The starting design was a 63-residue minibinder with three helices, and it had no well-defined place on its target, a CRISPR type III-associated protein domain-containing protein from Actinomycetes (the sequence may cover just one domain). All structures and statements about binding here came from computation, and nothing was measured in the laboratory.

Target sequence: MRVTITFHGPFRIATGSGRPGIDAAVDRNSLLPASSLKGLMRDSAERLLPGLPRLVEAVFGGPRHPTAWGWDAARFTGEVPVVTTRARVRLDEESGAALRDHLMYGEEVWAHAAEFTVTQHGPLPETGGPPLDRDGQLAVLACAAAGVHSLGSGRRRGLGWVRWMPEDPGVDEELITRFTGLAEQWRNHQHA

Starting binder sequence: MKFTKEDLEIIKKGKEFYEWPKENISLDLLEAFNEMDELLDLFDEHDDDEFDEVFDNIDEYLK

Modelled complex:
């Protein structure tokens, strides 16, 4: 499956540590790593499949079995990404008021588009649930990708607005019908 | 650029999908994906700060 990403604003996938003068930094050598793409798709799948952690685990992996799928890192297309620094006022969490004399400095990534692939690297696991073949797993992956509209933290302040467009398969009425039917099968199976 | 009543309805619907509760299993995904596409188109047409203000406070703007 191939996924095209269009960026509708700057984004930041923080490294979890800052640098001198920068409170939230990005890794300039890995602006959009494969682990982040997988995590965003898993989070999307969890939102789209509420109460179905076994189905999400069957596709994305978990304690019982690894995922059969591999994510590559995104390849930016068109213009080269630009990293900028932006100052923000830190807000008090309880009041929402600005903290006096406090600025937070964060890096932001400006990009036009990117693409990445999700490929089958191993055999599909036996799930112990309803049958889940390659087409069923691809339906979950495609809908999860199409459901990603936020990238990283800070979406609220114009950060991380994205559109993800899967291909092979793409999301159409037939694929969505397959996805919802699969979700219903797994929900009925969970009923004891 | 100002937000029309139609724009506010687009924002309201898109926000409902974006904040969808994890317990809700009844979902029209085709409609939801189409509403999010409209939301992104609207976001592109407006200033980020103005859009975020209306997005966060949408119920106040619909009164």
């Amino acid at each position: 499956m191939r996924v095209t990403i269009t960026f509708h604003g700057p984004f930041r996938i923080a490294t979890g540590s800052g640098r001198p003068g920068i409170d939230a930094a990005v890794d300039r050598n890995s602006l959009l790593p494969a682990s982040s793409l997988k995590g965003l798709m898993r989070d999307s799948a969890e939102r789209l499949l509420p109460g179905l952690p076994r189905l999400v685990e069957a596709v994305f992996g978990g304690p019982r079995h690894p995922t059969a799928w591999g994510w590559d890192a995104a390849r930016f297309t068109g213009e080269v990404p630009v990293v900028t620094t932006r100052a923000r006022v830190r807000l008090d969490e309880e009041s929402g008021a600005a903290l006096r004399d406090h600025l937070m400095y964060g890096e932001e990534v400006w990009a036009h588009a990117a693409e990445f692939t999700v490929t089958q690297h191993g055999p599909l696991p036996e799930t112990g649930g309803p049958p889940l073949d390659r087409d069923g797993q691809l339906a979950v992956l495609a809908c999860a990708a199409a459901g990603v509209h936020s990238l990283g933290s800070g979406r609220r302040r114009g950060l991380g607005w994205v559109r993800w467009m899967p291909e092979d398969p793409g999301v159409d009425e037939e694929l969505i019908t397959r996805f919802t039917g699969l979700a219903e099968q797994w929900r009925n199976h969970q009923h004891a | 650029m100002k937000f029309t009543k139609e724009d506010l309805e687009i924002i309201k619907k898109g926000k409902e999908f974006y904040e969808w509760p994890k317990e809700n299993i009844s979902l029209d995904l085709l409609e939801a994906f189409n509403e999010m596409d409209e939301l992104l188109d609207l976001f592109d047409e407006h200033d980020d700060d103005e859009f975020d203000e209306v997005f966060d406070n949408i119920d106040e703007y619909l009164k």

Round 1 tried E23Q+F55L, in a binder loop and in helix 3. With the start unplaced, neither Glu23 nor Phe55 had an identifiable partner. Predicted affinity was essentially unchanged, and the start remained the current lead. In the variant, Gln23 grazed the target's Pro50 and Leu55 rested on the target's Trp161, but these contacts brought no clear advantage.

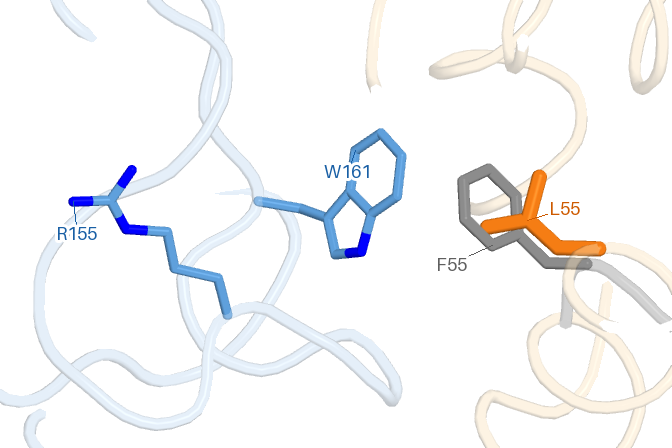
F55L is shown near the target's Arg155 and Trp161, with the old side chain in gray, the new one in orange and target residues in blue. The close-ups each come from a single predicted structure, whose polar contacts are dashed; a bond that most other predictions lack is treated as absent in the text.

Round 2 made N24Q+L27G in the loop between the first two helices, where neither old residue had a known contact. The variant ranked lower and was dropped. It too lacked a reliable placement, so contacts could not explain the result. Glycine may have loosened the loop.

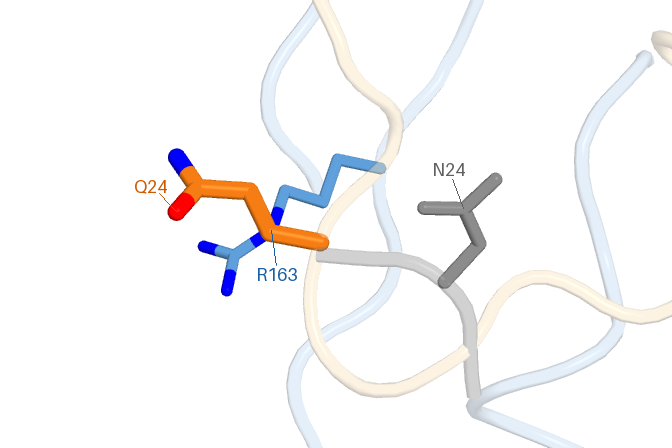
N24Q is shown with the target's Arg163, the old binder laid onto the new pose.

In round 3, F33D+D44E changed two helix 2 residues, Phe33 and Asp44, both still without assigned partners. Predicted affinity decreased, and the model again could not settle the binder on the target. Trading an aromatic ring for a small, charged carboxylate was the more drastic change and plausibly removed useful hydrophobic surface.

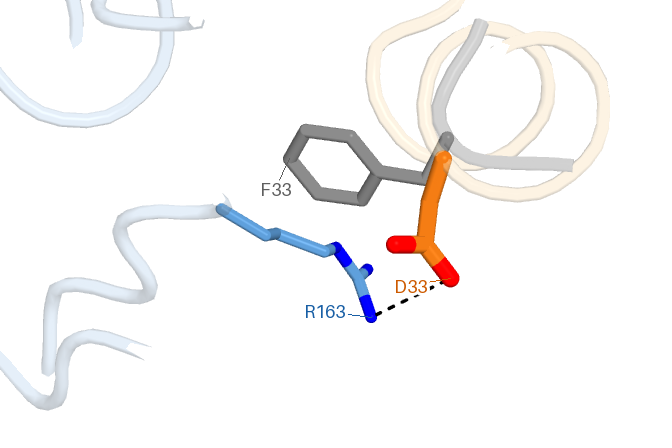
F33D is shown with the target's Arg163, the old binder superimposed on the new pose.

Round 4 combined Y18Q+E19Y+F43Y, two substitutions in helix 1 and one in helix 2, at positions whose contacts were likewise unknown. This design ranked lower, leaving the start as the current lead. No dependable pose emerged, and so the cause stayed unclear.

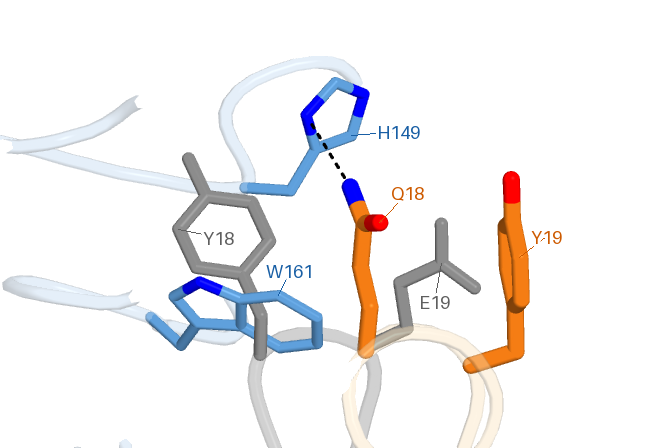
Y18Q and E19Y are shown with the target's His149 and Trp161, the old binder laid onto the new pose.

Round 5 introduced K22G+L30K, replacing a loop lysine and a helix 2 leucine that had no defined partners. Predicted affinity increased, and the variant became the current lead. The binder now had a defined pose, with Lys30 lying against the target's Glu173 and Ile176 and forming a salt bridge with Glu173. Lysine suits such a spot because its hydrocarbon stem can cover a nonpolar neighbor while its charged tip reaches an acid. Gly22 lightly brushed the target's Arg47 and Pro50, and removing a positive charge near that arginine may also have helped.

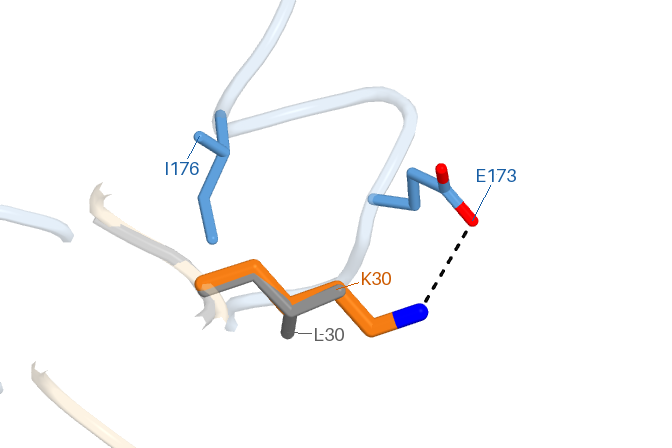
L30K is shown with the target's Glu173 and Ile176.

Round 6 tested F33V+M36Y in helix 2. In the current lead, Phe33 sat against the target's Ala146, Gly147, Val171 and Ile176, while Met36 leaned on the target's His149. The pair ranked lower and was discarded, and the defined pose was lost. Small target residues such as alanine and glycine leave room for a large ring, which valine probably could not fill. That would also fit the result with Asp33, although Tyr36 might have been too bulky as well.

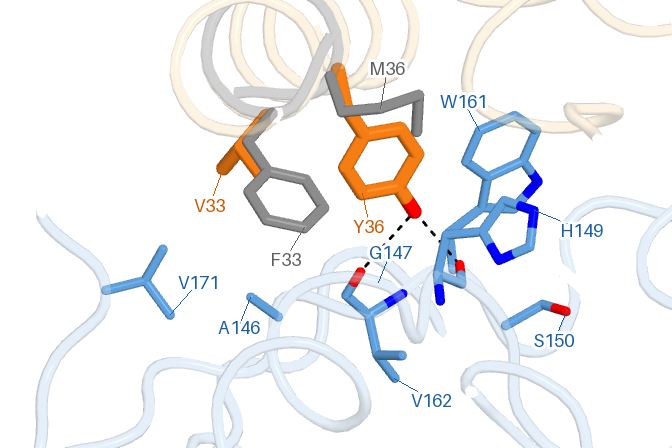
F33V and M36Y are shown with the target's Ala146, Gly147, His149, Ser150, Trp161, Val162 and Val171.

Round 7 applied E35Y+M36H+D37H, also in helix 2. Glu35 had no lasting contact, Met36 touched the target's His149, and Asp37 made both a salt bridge and a backbone hydrogen bond to the target's Arg163. Predicted affinity increased, so all three substitutions were carried forward. Tyr35 stayed clear of the target and His36 kept the His149 contact. His37 retained the backbone hydrogen bond and lay against Arg163 instead of pairing with its charge. Elsewhere, the binder's Phe17 exchanged the target's Leu48 for Gly147 and His149, and the binder's Leu40 reached the target's His8. Better overall packing may have outweighed the lost salt bridge.

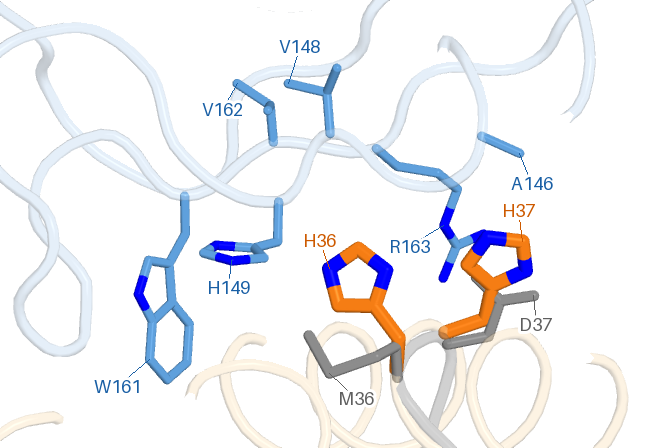
M36H and D37H are shown with the target's Ala146, Val148, His149, Trp161, Val162 and Arg163.

Round 8 brought W20N+I25P+H37S. In the binder's loop, Trp20 covered the target's Arg47 and Leu48, whereas Ile25 had no persistent contact. His37 lay against Arg163. The design ranked far lower and was set aside. Neither Asn20 nor Pro25 engaged the target, although Ser37 hydrogen-bonded to Arg163. The pose shifted, the binder's Phe17 lost its backbone hydrogen bond to Arg47 and its contact with His149, and Phe33 left Gly147. Removing the broad tryptophan ring was a likely cause, though proline could also have distorted the loop.

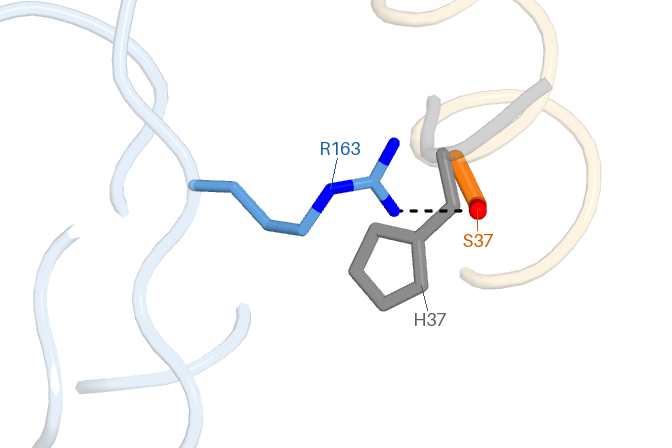
H37S is shown with the target's Arg163.

Round 9 made G14A+D28T, in helix 1 and the following loop, where neither old residue held a steady contact with the target. Predicted affinity increased greatly, and this became the current lead. The contacts did not explain the gain. Ala14 and Thr28 also stayed off the target, and the binder actually lost contacts between its Phe17 and His149 and between its Phe51 and Trp161, along with a salt bridge from its Asp52 to the target's Arg157. The benefit may have been internal, since alanine favors a helix more than glycine does, and Thr28 could have altered the entry into helix 2.

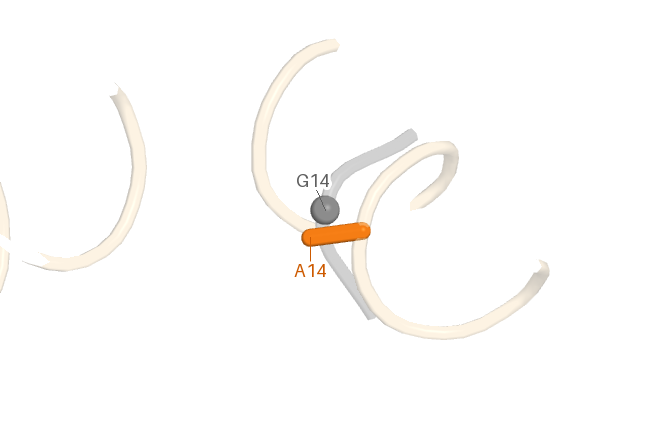
G14A is shown, with no target residue close enough to be drawn.

Round 10 tried H36L+F51Y. His36 by then both touched the target's His149 and hydrogen-bonded to the backbone of its Val162, while Phe51 in helix 3 had no regular partner. The variant ranked far lower and was rejected, and it could no longer be placed with confidence. Leucine has no side-chain group for that hydrogen bond. Methionine had supported a pose without it earlier, however, so shape may have mattered too, as may the added hydroxyl at position 51.

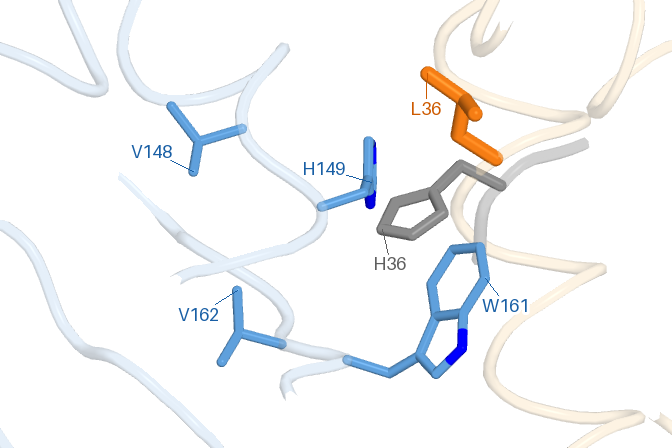
H36L is shown with the target's Val148, His149, Trp161 and Val162.

In round 11, K30F+L40M replaced the lysine that paired with Glu173 and the leucine nestled among the target's His8, Trp161 and Arg163. Predicted affinity decreased, and the current lead stood. Met40 kept the same neighbors, and Phe30 still touched Glu173 and Ile176, but the salt bridge was gone. Its loss was the most visible explanation, though the more flexible methionine may have carried a cost of its own.

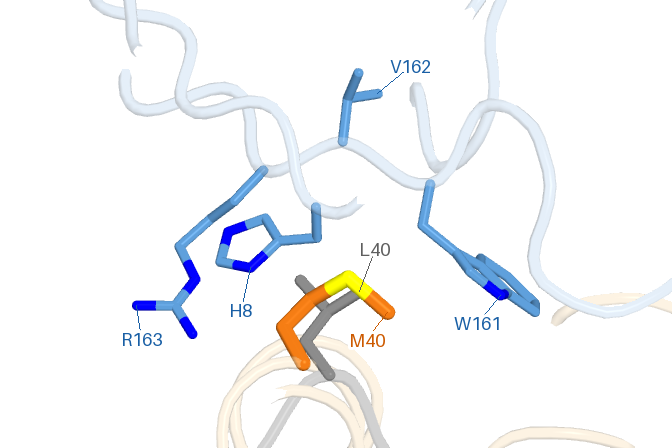
L40M is shown with the target's His8, Trp161, Val162 and Arg163.

Round 12 tested E38K+F43I in helix 2. Glu38 had no stable contact, and Phe43 touched the target's His8 and Trp161. This pair ranked higher and was adopted into the current lead. Lys38 did not engage the target, and Ile43 kept only Trp161, so added contact was not the explanation. Isoleucine may have fitted more comfortably beside the tryptophan, or Lys38 may have eased repulsion within a very acidic helix.

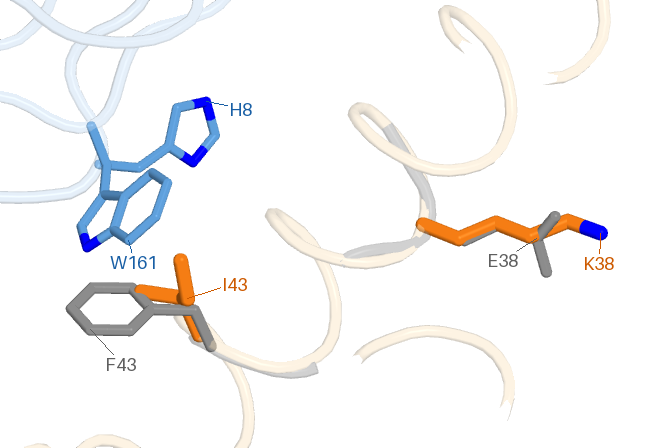
F43I and E38K are shown with the target's His8 and Trp161.

Round 13 combined F17E+L40F+F55H, one substitution in each helix. Phe17 lay on the target's Arg47 and Leu48, with a backbone hydrogen bond to Arg47. Leu40 touched His8, Trp161 and Arg163, and Phe55 rested on Trp161. Predicted affinity decreased sharply, and none of the three was kept. Glu17 lost hold of the target, His55 only skimmed Trp161, and Phe40 gave up His8 while picking up His149 and Val162. The pose moved, creating some new contacts but pulling the binder's Pro21 off Pro50, Leu29 off Ile176 and Phe33 off Gly147. Placing an acid near Arg47 apparently could not make up for the nonpolar packing that was removed.

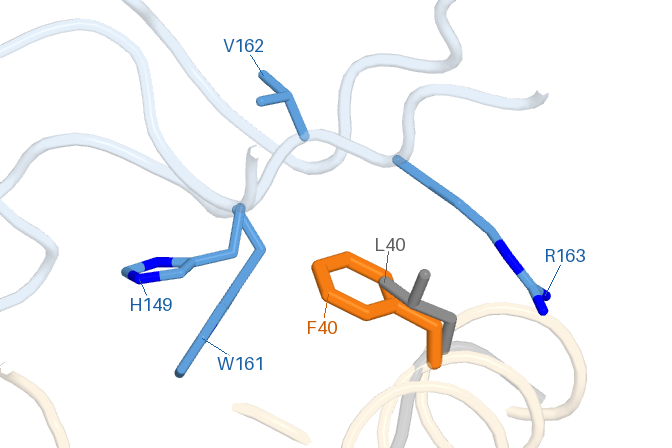
L40F is shown with the target's His149, Trp161, Val162 and Arg163, the old binder laid onto the new pose.

Round 14 made F17W+L39Y, enlarging the phenylalanine on Arg47 and Leu48 and a helix 2 leucine that touched the target's Trp161. The design ranked far lower and was not retained. Both new rings kept the old contacts, and the binder's Trp20 gained Arg47. Elsewhere, though, the binder's Pro21, Leu29 and Phe33 lost the target's Pro50, Leu48 and Cys143, respectively. The extra bulk may have propped the binder away from the surface.

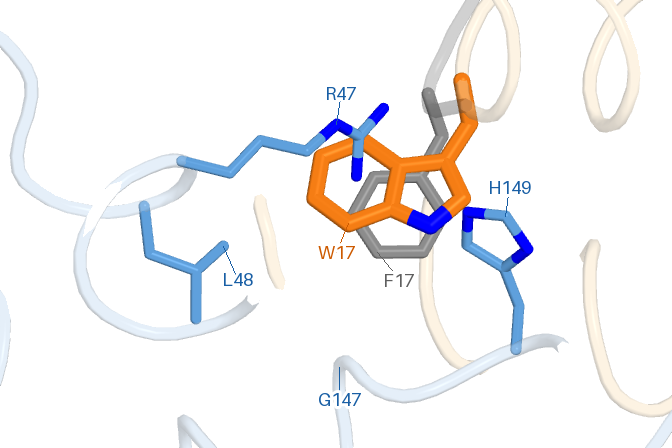
F17W is shown with the target's Arg47, Leu48, Gly147 and His149.

Round 15 tried K30H+L39S, changing the lysine at Glu173 and Ile176 and the leucine on Trp161. Predicted affinity decreased by a large margin, so the current lead was kept. His30 touched the same residues without a salt bridge, and Ser39 no longer reached the target. The binder's Leu29 and Phe33 again lost Leu48 and Cys143. A new contact from its Leu40 to Val162 and a salt bridge from its Asp49 to the target's Arg86 did not compensate. Histidine, short and mostly uncharged, was probably a poor stand-in for lysine, and serine was probably too small and polar to cover the tryptophan.

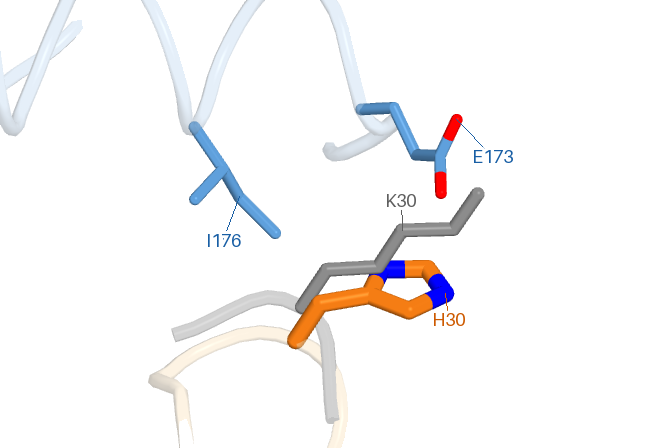
K30H is shown with the target's Glu173 and Ile176.

The best design overall was the one from round 12, carrying G14A+K22G+D28T+L30K+E35Y+M36H+D37H+E38K+F43I. It ranked far higher than the start and had a confidently predicted interface.

Final binder sequence: MKFTKEDLEIIKKAKEFYEWPGENISLTLKEAFNYHHKLLDLIDEHDDDEFDEVFDNIDEYLK

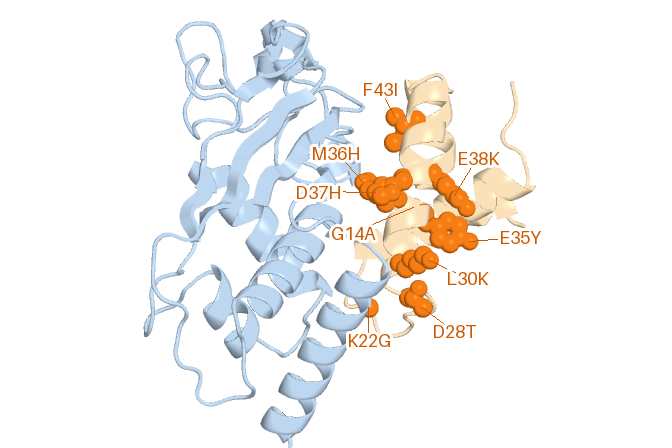
The whole final complex is shown with the target in pale blue, the binder in pale orange and the side chains that differ from the start as orange spheres.

Because no substitution was tested alone, the preferences at individual positions remained inferences. The predictions favored a binder whose helix 2 carried most of the interface. At one end, Phe33 supplied a large ring against the target's Cys143, Ala146, Gly147, Val171 and Ile176, and Leu29 covered Leu48, Ile176 and Phe179. Beside them, position 30 did best with a long, positive side chain that could pair with Glu173. In the middle, the compact, polar ring of His36 met His149 and the Val162 backbone, while His37 lay on Arg163.

Farther along, the predictions favored medium-sized aliphatic residues around the target's Trp161, namely the binder's Leu39, Leu40 and Ile43. These were joined by Phe55 on the same tryptophan, Tyr18 on it and His149, and Asp44 hydrogen-bonding to the target's His8. The target's Arg47, Leu48 and Pro50 were covered by the binder's Phe17, Trp20 and Pro21. Away from the interface, Ala14 and Thr28 were favored as a pair, perhaps for supporting the fold. The changes to avoid, on these predictions, were small or polar replacements at binder positions 17, 20, 33 and 39, larger side chains at 17, 39 and 40, leucine or tyrosine at 36, and loss of the positive charge at 30.